User: The target, a 3'-5' exoribonuclease domain-containing protein from Enterobacteriaceae, has this sequence: MKDLFVDIVLLSDMEKAAPLCISAVYFDMNTGELGDEVFVKIDPESCRRAGLDVYSEDLRYWMGKQRYGIDLLSEENRTSLRLAIHLLSGFAFFTPEADVISRDGGLTVWGCNLPTILDCFAAMKAKSLWDRSRFRDFPTLVQVGERAGLQWKEKEEMHPLDVAKEKARYTAKLLNSIRPILKSV

The starting binder, an 89-residue minibinder, has this one: DKIDEILDKFDELMEIIFKMMKAARRKDPKKKKEFRKEFKEQYKELEDAAKELEEDFEKDDPSEFSKDFLKDLKKMLEQMKKLIKKIES

Co-folded model of the target and the binder:
Amino acid sequence: MKDLFVDIVLLSDMEKAAPLCISAVYFDMNTGELGDEVFVKIDPESCRRAGLDVYSEDLRYWMGKQRYGIDLLSEENRTSLRLAIHLLSGFAFFTPEADVISRDGGLTVWGCNLPTILDCFAAMKAKSLWDRSRFRDFPTLVQVGERAGLQWKEKEEMHPLDVAKEKARYTAKLLNSIRPILKSV
Amino acid sequence: DKIDEILDKFDELMEIIFKMMKAARRKDPKKKKEFRKEFKEQYKELEDAAKELEEDFEKDDPSEFSKDFLKDLKKMLEQMKKLIKKIES
Repeated sequence: MKDLFVDIVLLSDMEKAAPLCISAVYFDMNTGELGDEVFVKIDPESCRRAGLDVYSEDLRYWMGKQRYGIDLLSEENRTSLRLAIHLLSGFAFFTPEADVISRDGGLTVWGCNLPTILDCFAAMKAKSLWDRSRFRDFPTLVQVGERAGLQWKEKEEMHPLDVAKEKARYTAKLLNSIRPILKSV
Repeated sequence: DKIDEILDKFDELMEIIFKMMKAARRKDPKKKKEFRKEFKEQYKELEDAAKELEEDFEKDDPSEFSKDFLKDLKKMLEQMKKLIKKIES
């Protein structure tokens, strides 16, 4: 059974930060095997119209990434906020890997900036199927992993989807490295 | 426009699925049957709207975004249909 990894790149450090893109990948936390994936590039103006926060300096930062072939700001393949969050929900809840009936809707989600999902649904005045209690924060996991000697190095020149896949692999690797300890308790 | 109308209908379908799952968890077969009927009606409306949008694209050379939107929408509709069948069992 695979878990979901969601990595959200933000355009602000404020509470209602706009997402720039969303990367999602299923992964087996026991083996590190990756499953289905999705990447959604989001129109910043659609986020601003919904009342989400967009910093010009964050936009400039991501504009500079175009020199590495990372194009998150052009109009090509860009979606509205509304379509993006629904695509993510469809990927998370309406795929065979989600298995929402067996999990009673309790899909465990690992990743970065996960509460932004809830902020996006609130901004759209739409109901969400996402359960905050099932979110597992990757930055917190890294703090544990690095104390155990499993370093995480930022991937500045890597496409966000590929970064999310590396984060999912790191998550599985860490969880496997502590499994003998968990059994002894 | 038509995409916005489709997204509105998609939101309605998601809400109906949520209600069906809740009725199933509460073991309430009357509500479960009621929401299944509502789902079938709204699913057909969305399916018809998607077909109408696809026909419009055949008249006009659609953008890559429009092709991808229809592809993703059809994929999600198929999965919703499979999920409803699973909930019914």

Where is the site?

Expert: It runs along the target helix bearing Arg82, Leu83, His86, Leu87 and Gly90, and takes in nearby residues such as Phe94, Ile101, Lys127 and Leu129. All structures and binding effects here are predicted, not measured. The starting binder has no reliable placement on the target. It is our first reference, meaning the best design so far, on which each variant is built.

User: What is the verdict on changing the binder's leucine 83 to valine?

Expert: Neutral; predicted binding is flat. The variant does find a position, with Val83 in the third helix against the target's Phe94 and Ile101. These hydrophobic partners suit valine, but bring no overall gain, so leucine stays.

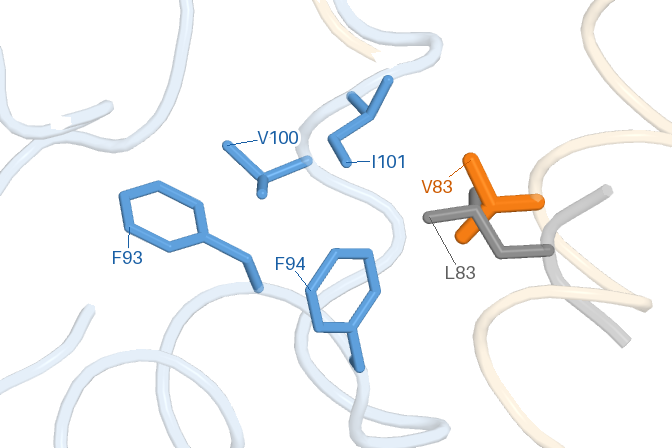
Leucine 83 to valine near the target's Phe94 and Ile101, with the old side chain gray, the new one orange and target residues blue. Each close-up shows one of several predicted models, with close polar atoms joined by dashes; the text goes by what most predictions agree on, which may be fewer bonds.

User: After aspartate 8 to asparagine, does the binder attach better?

Expert: No, it is predicted to attach about as before. This removes a negative charge from the first helix, but neither version settles on the target, so there are no contacts to compare. Asp8 stays.

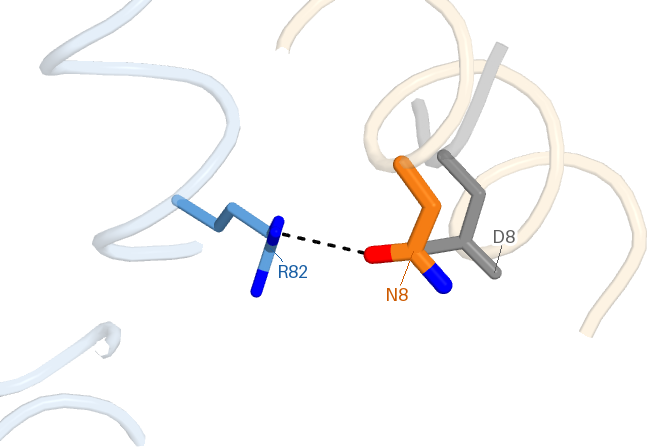
Aspartate 8 to asparagine, with the target's Arg82.

User: Could glutamine 79 to glycine cost the binder some grip?

Expert: No, the modelled grip tightens, and this becomes the reference. The previously unplaced binder now docks, with Gly79 in its third helix just grazing the target's Phe94. Glycine has no side chain to contribute, so it probably helps by letting the helix approach that ring.

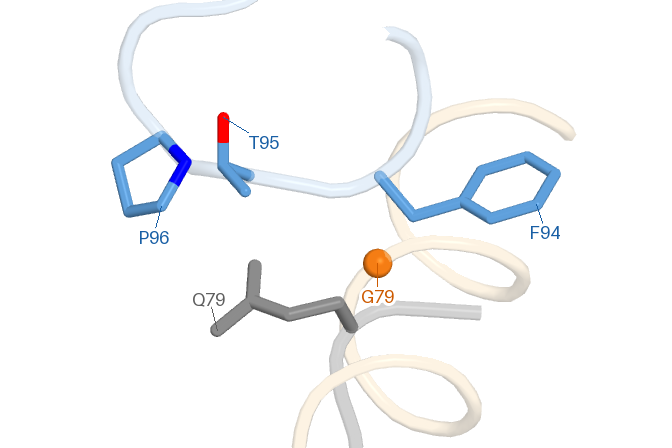
Glutamine 79 to glycine beside the target's Phe94, Thr95 and Pro96.

User: Is binding preserved, improved or reduced by phenylalanine 69 to glutamine with lysine 86 to valine?

Expert: Preserved, in the prediction. Both are in the third helix. Phe69 rests on the target's Leu83, which Gln69 only brushes. Lys86 skims the target's Ala98, Asp99 and Ile101, while Val86 makes no lasting contact. Those contacts seem to count for little at this stage, and neither change is kept.

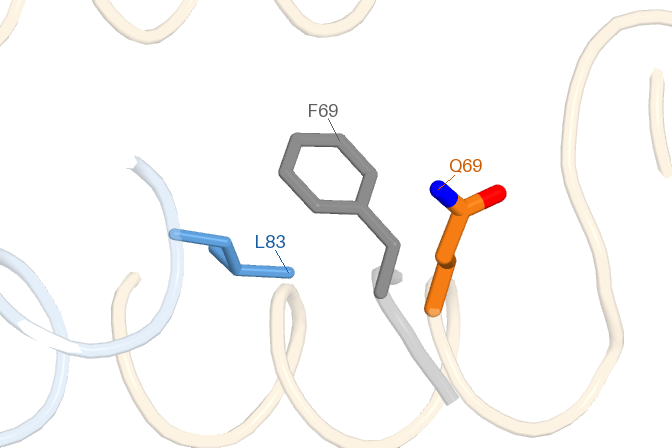
Phenylalanine 69 to glutamine near the target's Leu83, with the old binder overlaid on the new pose.

User: Suppose we introduce methionine 21 to leucine, serine 66 to asparagine and methionine 76 to threonine. What happens?

Expert: Binding is expected to improve, and all three enter the reference. Thr76 lies on the target's Gly90 and Phe94, as methionine does. Position 21 keeps a faint touch on the target's Leu129 but leaves Val100, and 66 stays out of contact. Elsewhere, the binder's Glu15 gains a salt bridge to Lys127 and its Phe69 reaches Leu87, while its Phe65 leaves Leu83 and its Asp72 leaves Leu87. A compact threonine may seat the helix better, but no single change can take the credit.

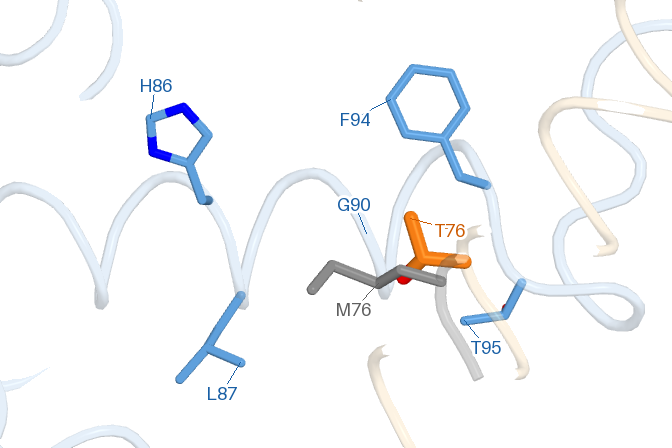
Methionine 76 to threonine by the target's Leu87, Gly90 and Phe94.

User: With methionine 14 to glutamine and arginine 25 to phenylalanine, does the variant bind more or less avidly than the reference?

Expert: Far less avidly, by prediction, and it loses any dependable placement. In the first helix, Met14 nestles against the target's Phe94, Ser128 and Leu129, while Arg25 has no lasting partner. Making a largely hydrophobic contact polar could hurt, but this pair cannot separate the causes. Both are dropped.

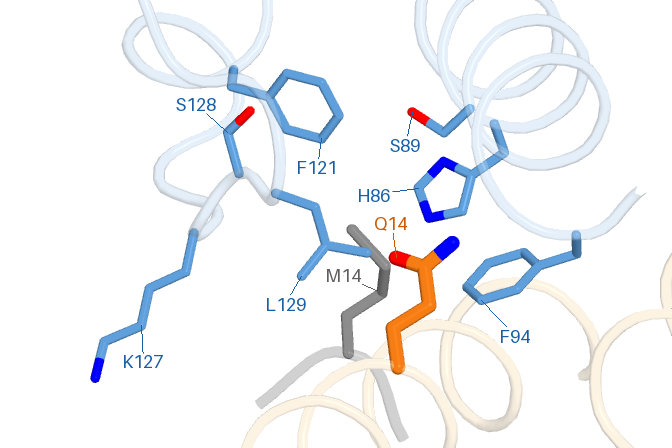
Methionine 14 to glutamine near the target's Phe94, Ser128 and Leu129.

User: How would you judge aspartate 11 to asparagine, methionine 14 to glutamine and phenylalanine 69 to glutamine together?

Expert: Neutral; computed binding is level, and the reference stands. Asp11 in the first helix forms a salt bridge with the target's Arg82 and a hydrogen bond to His86; uncharged Asn11 merely leans on His86. Gln14 keeps the target's Phe94 and Leu129 but not Ser128, and Gln69 retains Leu83 and Leu87. The binder's Glu15 bridge and its Phe65 contact with Thr79 go, while its Arg25 pairs with the target's Asp104, perhaps compensating.

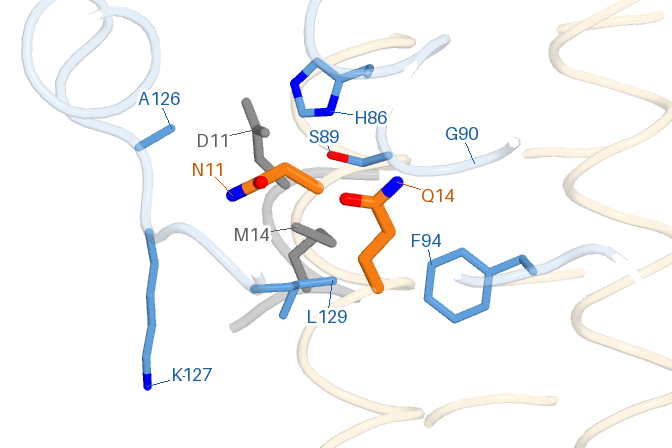
Methionine 14 to glutamine and aspartate 11 to asparagine, with the target's His86, Phe94 and Leu129.

User: Does it attach better with aspartate 11 to asparagine, methionine 14 to glutamine and phenylalanine 18 to tyrosine?

Expert: No, it is predicted to attach less well, so none is kept. Asn11 abandons the target's Arg82 and His86 for Ala126 and the Lys127 backbone. Gln14 keeps only Phe94, and position 18 moves from the target's Lys127 to Leu129. The binder's Asp4 picks up Arg82 and its Phe65 Leu83, but its Phe69 loses Leu87 and its Thr76 loses Gly90. The first helix seems to shift at the third's expense.

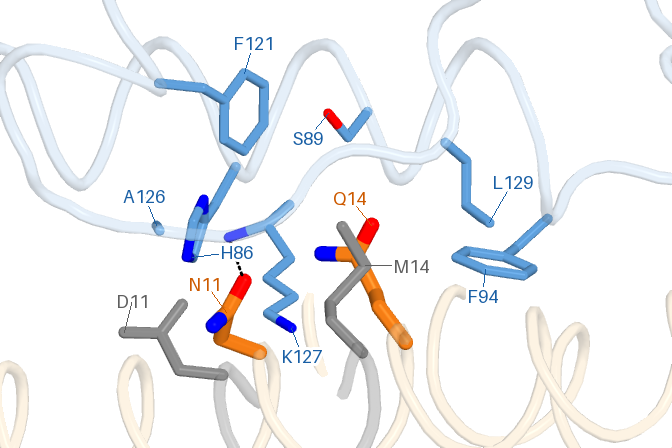
Methionine 14 to glutamine and aspartate 11 to asparagine, with the target's Phe94, Ala126 and Lys127.

User: Could leucine 7 to arginine, leucine 21 to isoleucine and lysine 75 to threonine loosen the grip?

Expert: Yes, the modelled grip loosens greatly, leaving no trustworthy pose, and all three are discarded. Leu7 in the first helix sits against the target's Arg82, Leu83 and His86, whereas Leu21 and Lys75 touch the target only lightly. Putting a positive charge beside Arg82 in place of hydrophobic packing is the likeliest culprit, though it is not isolated.

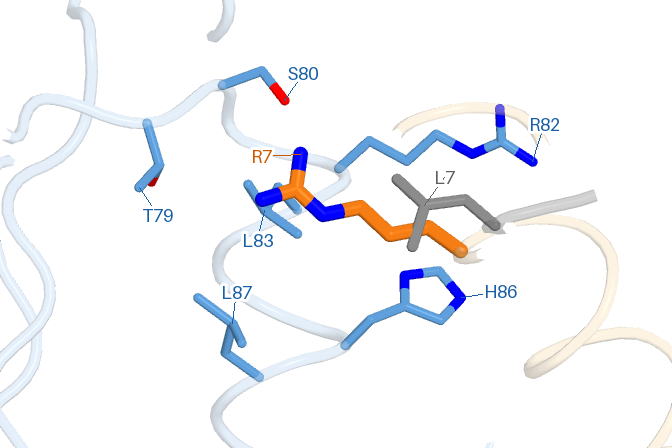
Leucine 7 to arginine near the target's Arg82, Leu83 and His86, with the variant overlaid on the earlier pose.

User: Does methionine 14 to glutamine alone preserve, improve or reduce binding?

Expert: It reduces predicted binding, so Met14 stays. Glutamine holds the target's Phe94 but gives up Ser128 and Leu129. The binder's Thr76 also comes off Gly90, although its Asp4 gains a salt bridge to Arg82. In this reference, methionine's wider hydrophobic contact appears useful.

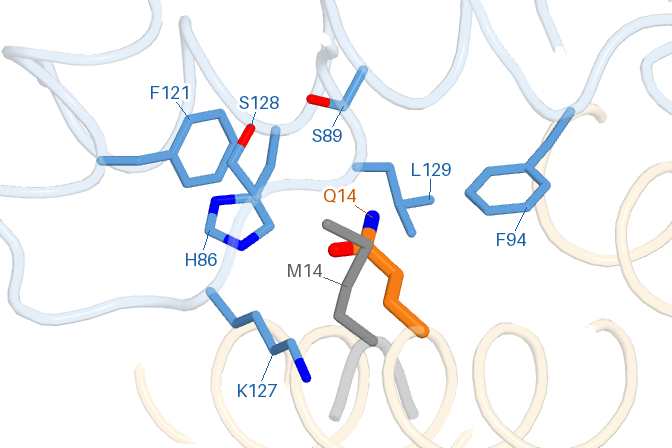
Methionine 14 to glutamine, with the target's Phe94, Ser128 and Leu129.

User: What would happen with isoleucine 6 to valine and alanine 50 to leucine?

Expert: Binding is predicted to improve, and both are carried forward. Neither position, in the first and second helices respectively, contacts the target steadily before or after. Yet the binder's Asp4 gains a salt bridge to Arg82, and its Leu73 meets Leu87. The pair may adjust how the binder's helices fit together, presenting a better face to the target.

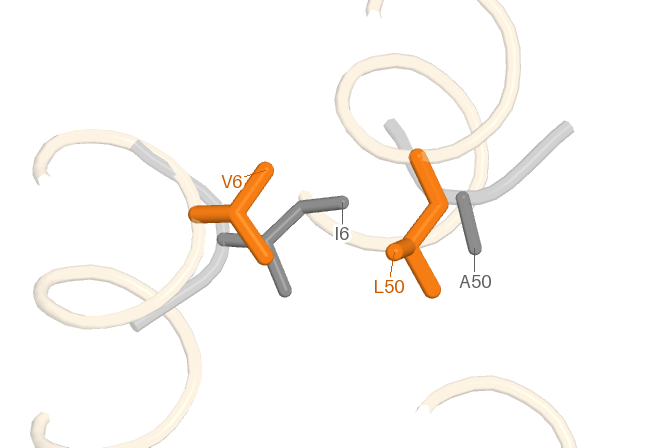
Isoleucine 6 to valine and alanine 50 to leucine, with no target residue close enough to draw.

User: Is the threonine 76 to isoleucine variant more or less avid than the reference?

Expert: Much less avid, as modelled, so Thr76 stays. Isoleucine keeps the target's Gly90 and Phe94 and adds Leu87, so the contacts alone don't explain the drop. Its stiff, branched bulk may crowd the close approach over Gly90, where smaller threonine or flexible methionine can fit.

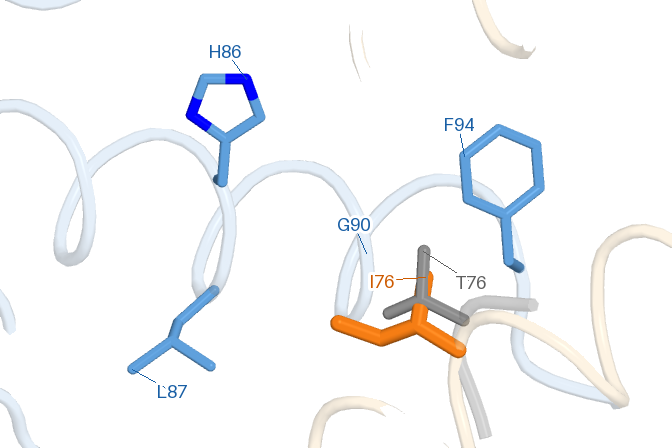
Threonine 76 to isoleucine by the target's Leu87, Gly90 and Phe94.

User: What is your verdict on phenylalanine 10 to leucine?

Expert: Unfavourable; predicted binding goes down, and Phe10 stays. Both side chains lie against the target's His86 from the first helix. The binder's Gly79 and Lys82 gain hydrogen bonds to the target backbone at Phe94 and Pro96, but its Asp4 loses Arg82. A flat aromatic ring probably suits histidine better than leucine does.

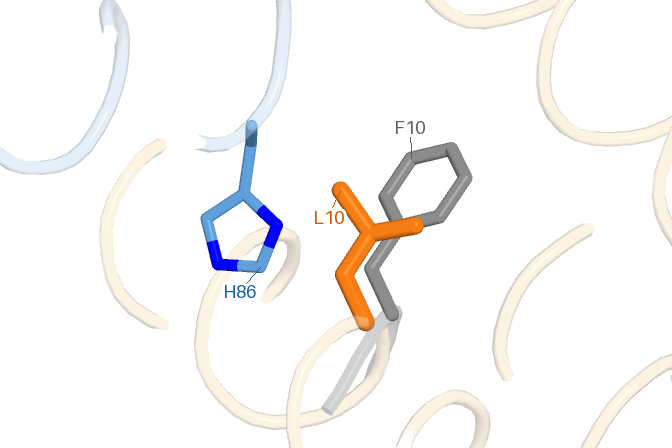
Phenylalanine 10 to leucine beside the target's His86.

User: After phenylalanine 10 to lysine and methionine 80 to histidine, does it attach better?

Expert: No, it attaches far less well in the prediction, and both are dropped. Lys10 still lies on the target's His86 and adds a hydrogen bond to it. But Met80 in the third helix covers the target's Phe94, and His80 has no stable contact. The binder's Ile17 also loses Phe94, and its Leu73 loses Leu87. Weaker hydrophobic packing plausibly outweighs the new bond, though either change could be responsible.

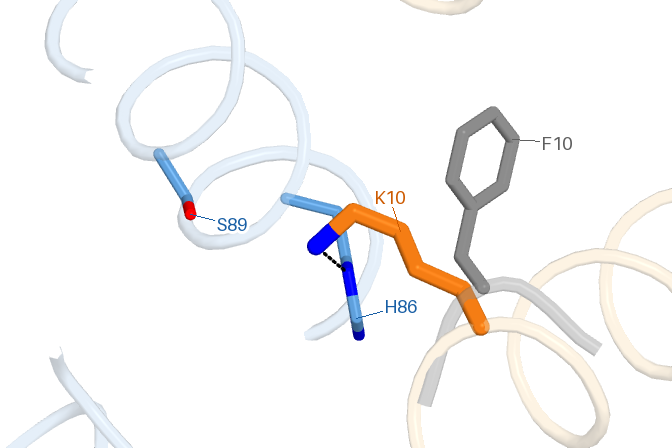
Phenylalanine 10 to lysine near the target's His86 and Ser89.

User: Could isoleucine 17 to phenylalanine cost some grip?

Expert: Yes, the computed grip loosens, so Ile17 stays. The larger ring keeps the target's Phe94 and reaches Val100, and the binder's Asp11, Phe18 and Arg25 gain contacts too. However, its Phe69 and Leu73 both leave Leu87, and its Lys86 loses a salt bridge to Asp99. Extra bulk on the first helix may tilt the third away.

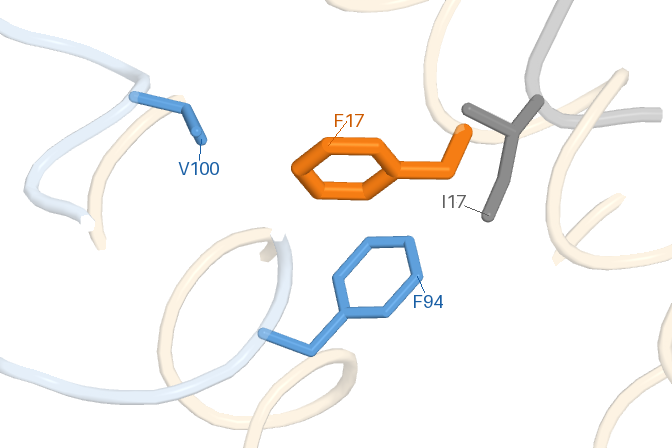
Isoleucine 17 to phenylalanine, with the target's Phe94 and Val100.

User: Is binding preserved, improved or reduced following glycine 79 to leucine?

Expert: Reduced, according to the prediction, and Gly79 stays. Where glycine grazes the target's Phe94, leucine presses on Phe94 and Thr95. The binder's Asp11, Leu21 and Arg25 gain contacts, but its Phe69 and Leu73 lose Leu87 and its Thr76 loses Gly90. Like the original glutamine, leucine probably props the third helix off the surface.

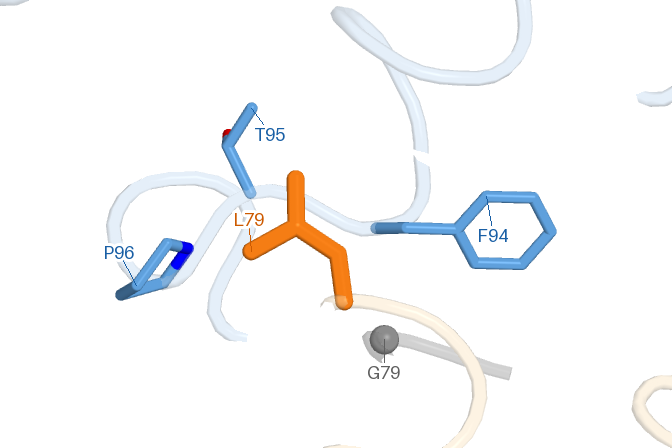
Glycine 79 to leucine beside the target's Phe94, Thr95 and Pro96.

User: Suppose methionine 14 to glutamine goes into the current reference. What happens?

Expert: Predicted binding improves, making this the new reference. Both residues rest on the target's Phe94, and the binder's Phe18 loses Leu129, so the contacts don't explain the gain. With Val6 and Leu50 present, Met14 already lacks its contacts with the target's Ser128 and Leu129. That may be why replacing it no longer carries the earlier cost.

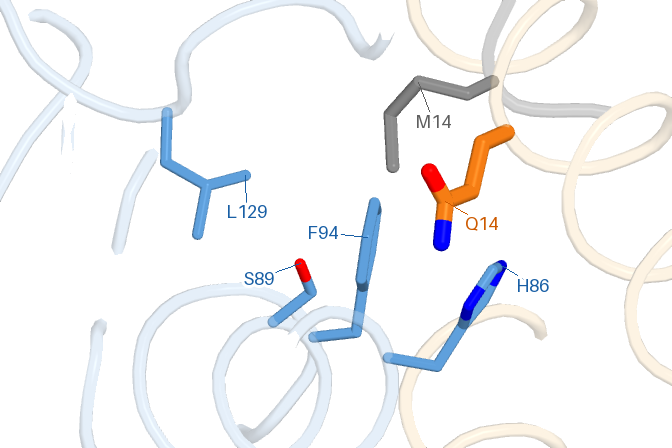
Methionine 14 to glutamine near the target's His86, Phe94 and Leu129.

User: Does the arginine 25 to phenylalanine variant bind more or less avidly?

Expert: Less avidly, by prediction, so Arg25 stays. Neither residue holds a target contact, yet the binder's Lys75 loses its salt bridge to the target's Asp36. The effect seems indirect: phenylalanine replaces a soluble, helix-friendly residue without finding a partner on the target.

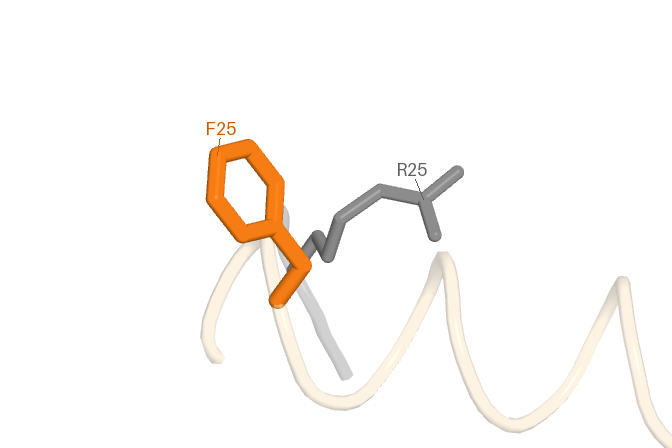
Arginine 25 to phenylalanine, with no target residue near enough to draw.

User: Which design is best overall?

Expert: The one carrying Val6, Gln14, Leu21, Leu50, Asn66, Thr76 and Gly79. It is predicted to bind far better than the start, with a confidently modelled interface. Its sequence is: DKIDEVLDKFDELQEIIFKMLKAARRKDPKKKKEFRKEFKEQYKELEDALKELEEDFEKDDPSEFNKDFLKDLKKTLEGMKKLIKKIES

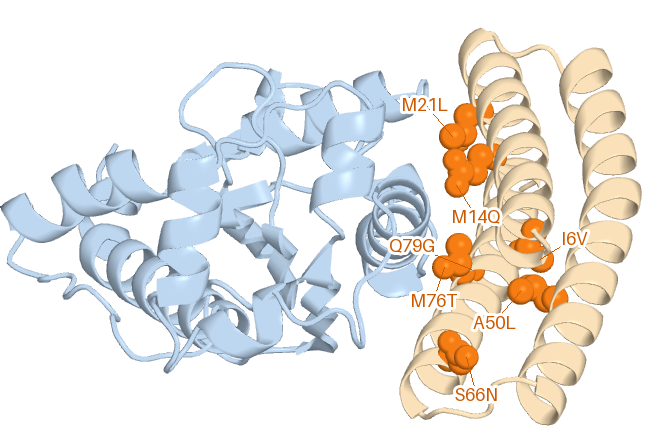
The final complex, with the target pale blue, the binder pale orange and side chains that differ from the start as orange spheres.

User: What does this target want from a binder?

Expert: The predictions favour two helices sharing a hydrophobic surface edged with salt bridges. On the binder's first helix, Leu7 covers the target's Arg82, Leu83 and His86, aromatic Phe10 meets His86, and Phe18 meets Phe93 and Lys127. Acidic residues at binder positions 4, 8 and 11 pair with Arg82, though the charges at 8 and 11 are not shown to be essential.

The target's Phe94 is the hub, surrounded by the binder's Gln14, Ile17, Thr76, Met80 and Leu83. Along the third helix, hydrophobic Phe69 and Leu73 cover the target's Leu83 and Leu87, while the binder's Leu83 and Ile87 meet Ile101. Its Lys75 and Lys86 pair with the target's Asp36 and Asp99.

The predictions favour staying small at binder positions 76 and 79. They argue against isoleucine at 76, leucine at 10 or 79, and phenylalanine at 17 or 25, and, less certainly, against arginine at 7, lysine at 10 and histidine at 80. Added local contacts tend not to pay when the third helix loses the target's Leu87 or Gly90, and the preferred residue at binder position 14 depends on the rest of the design.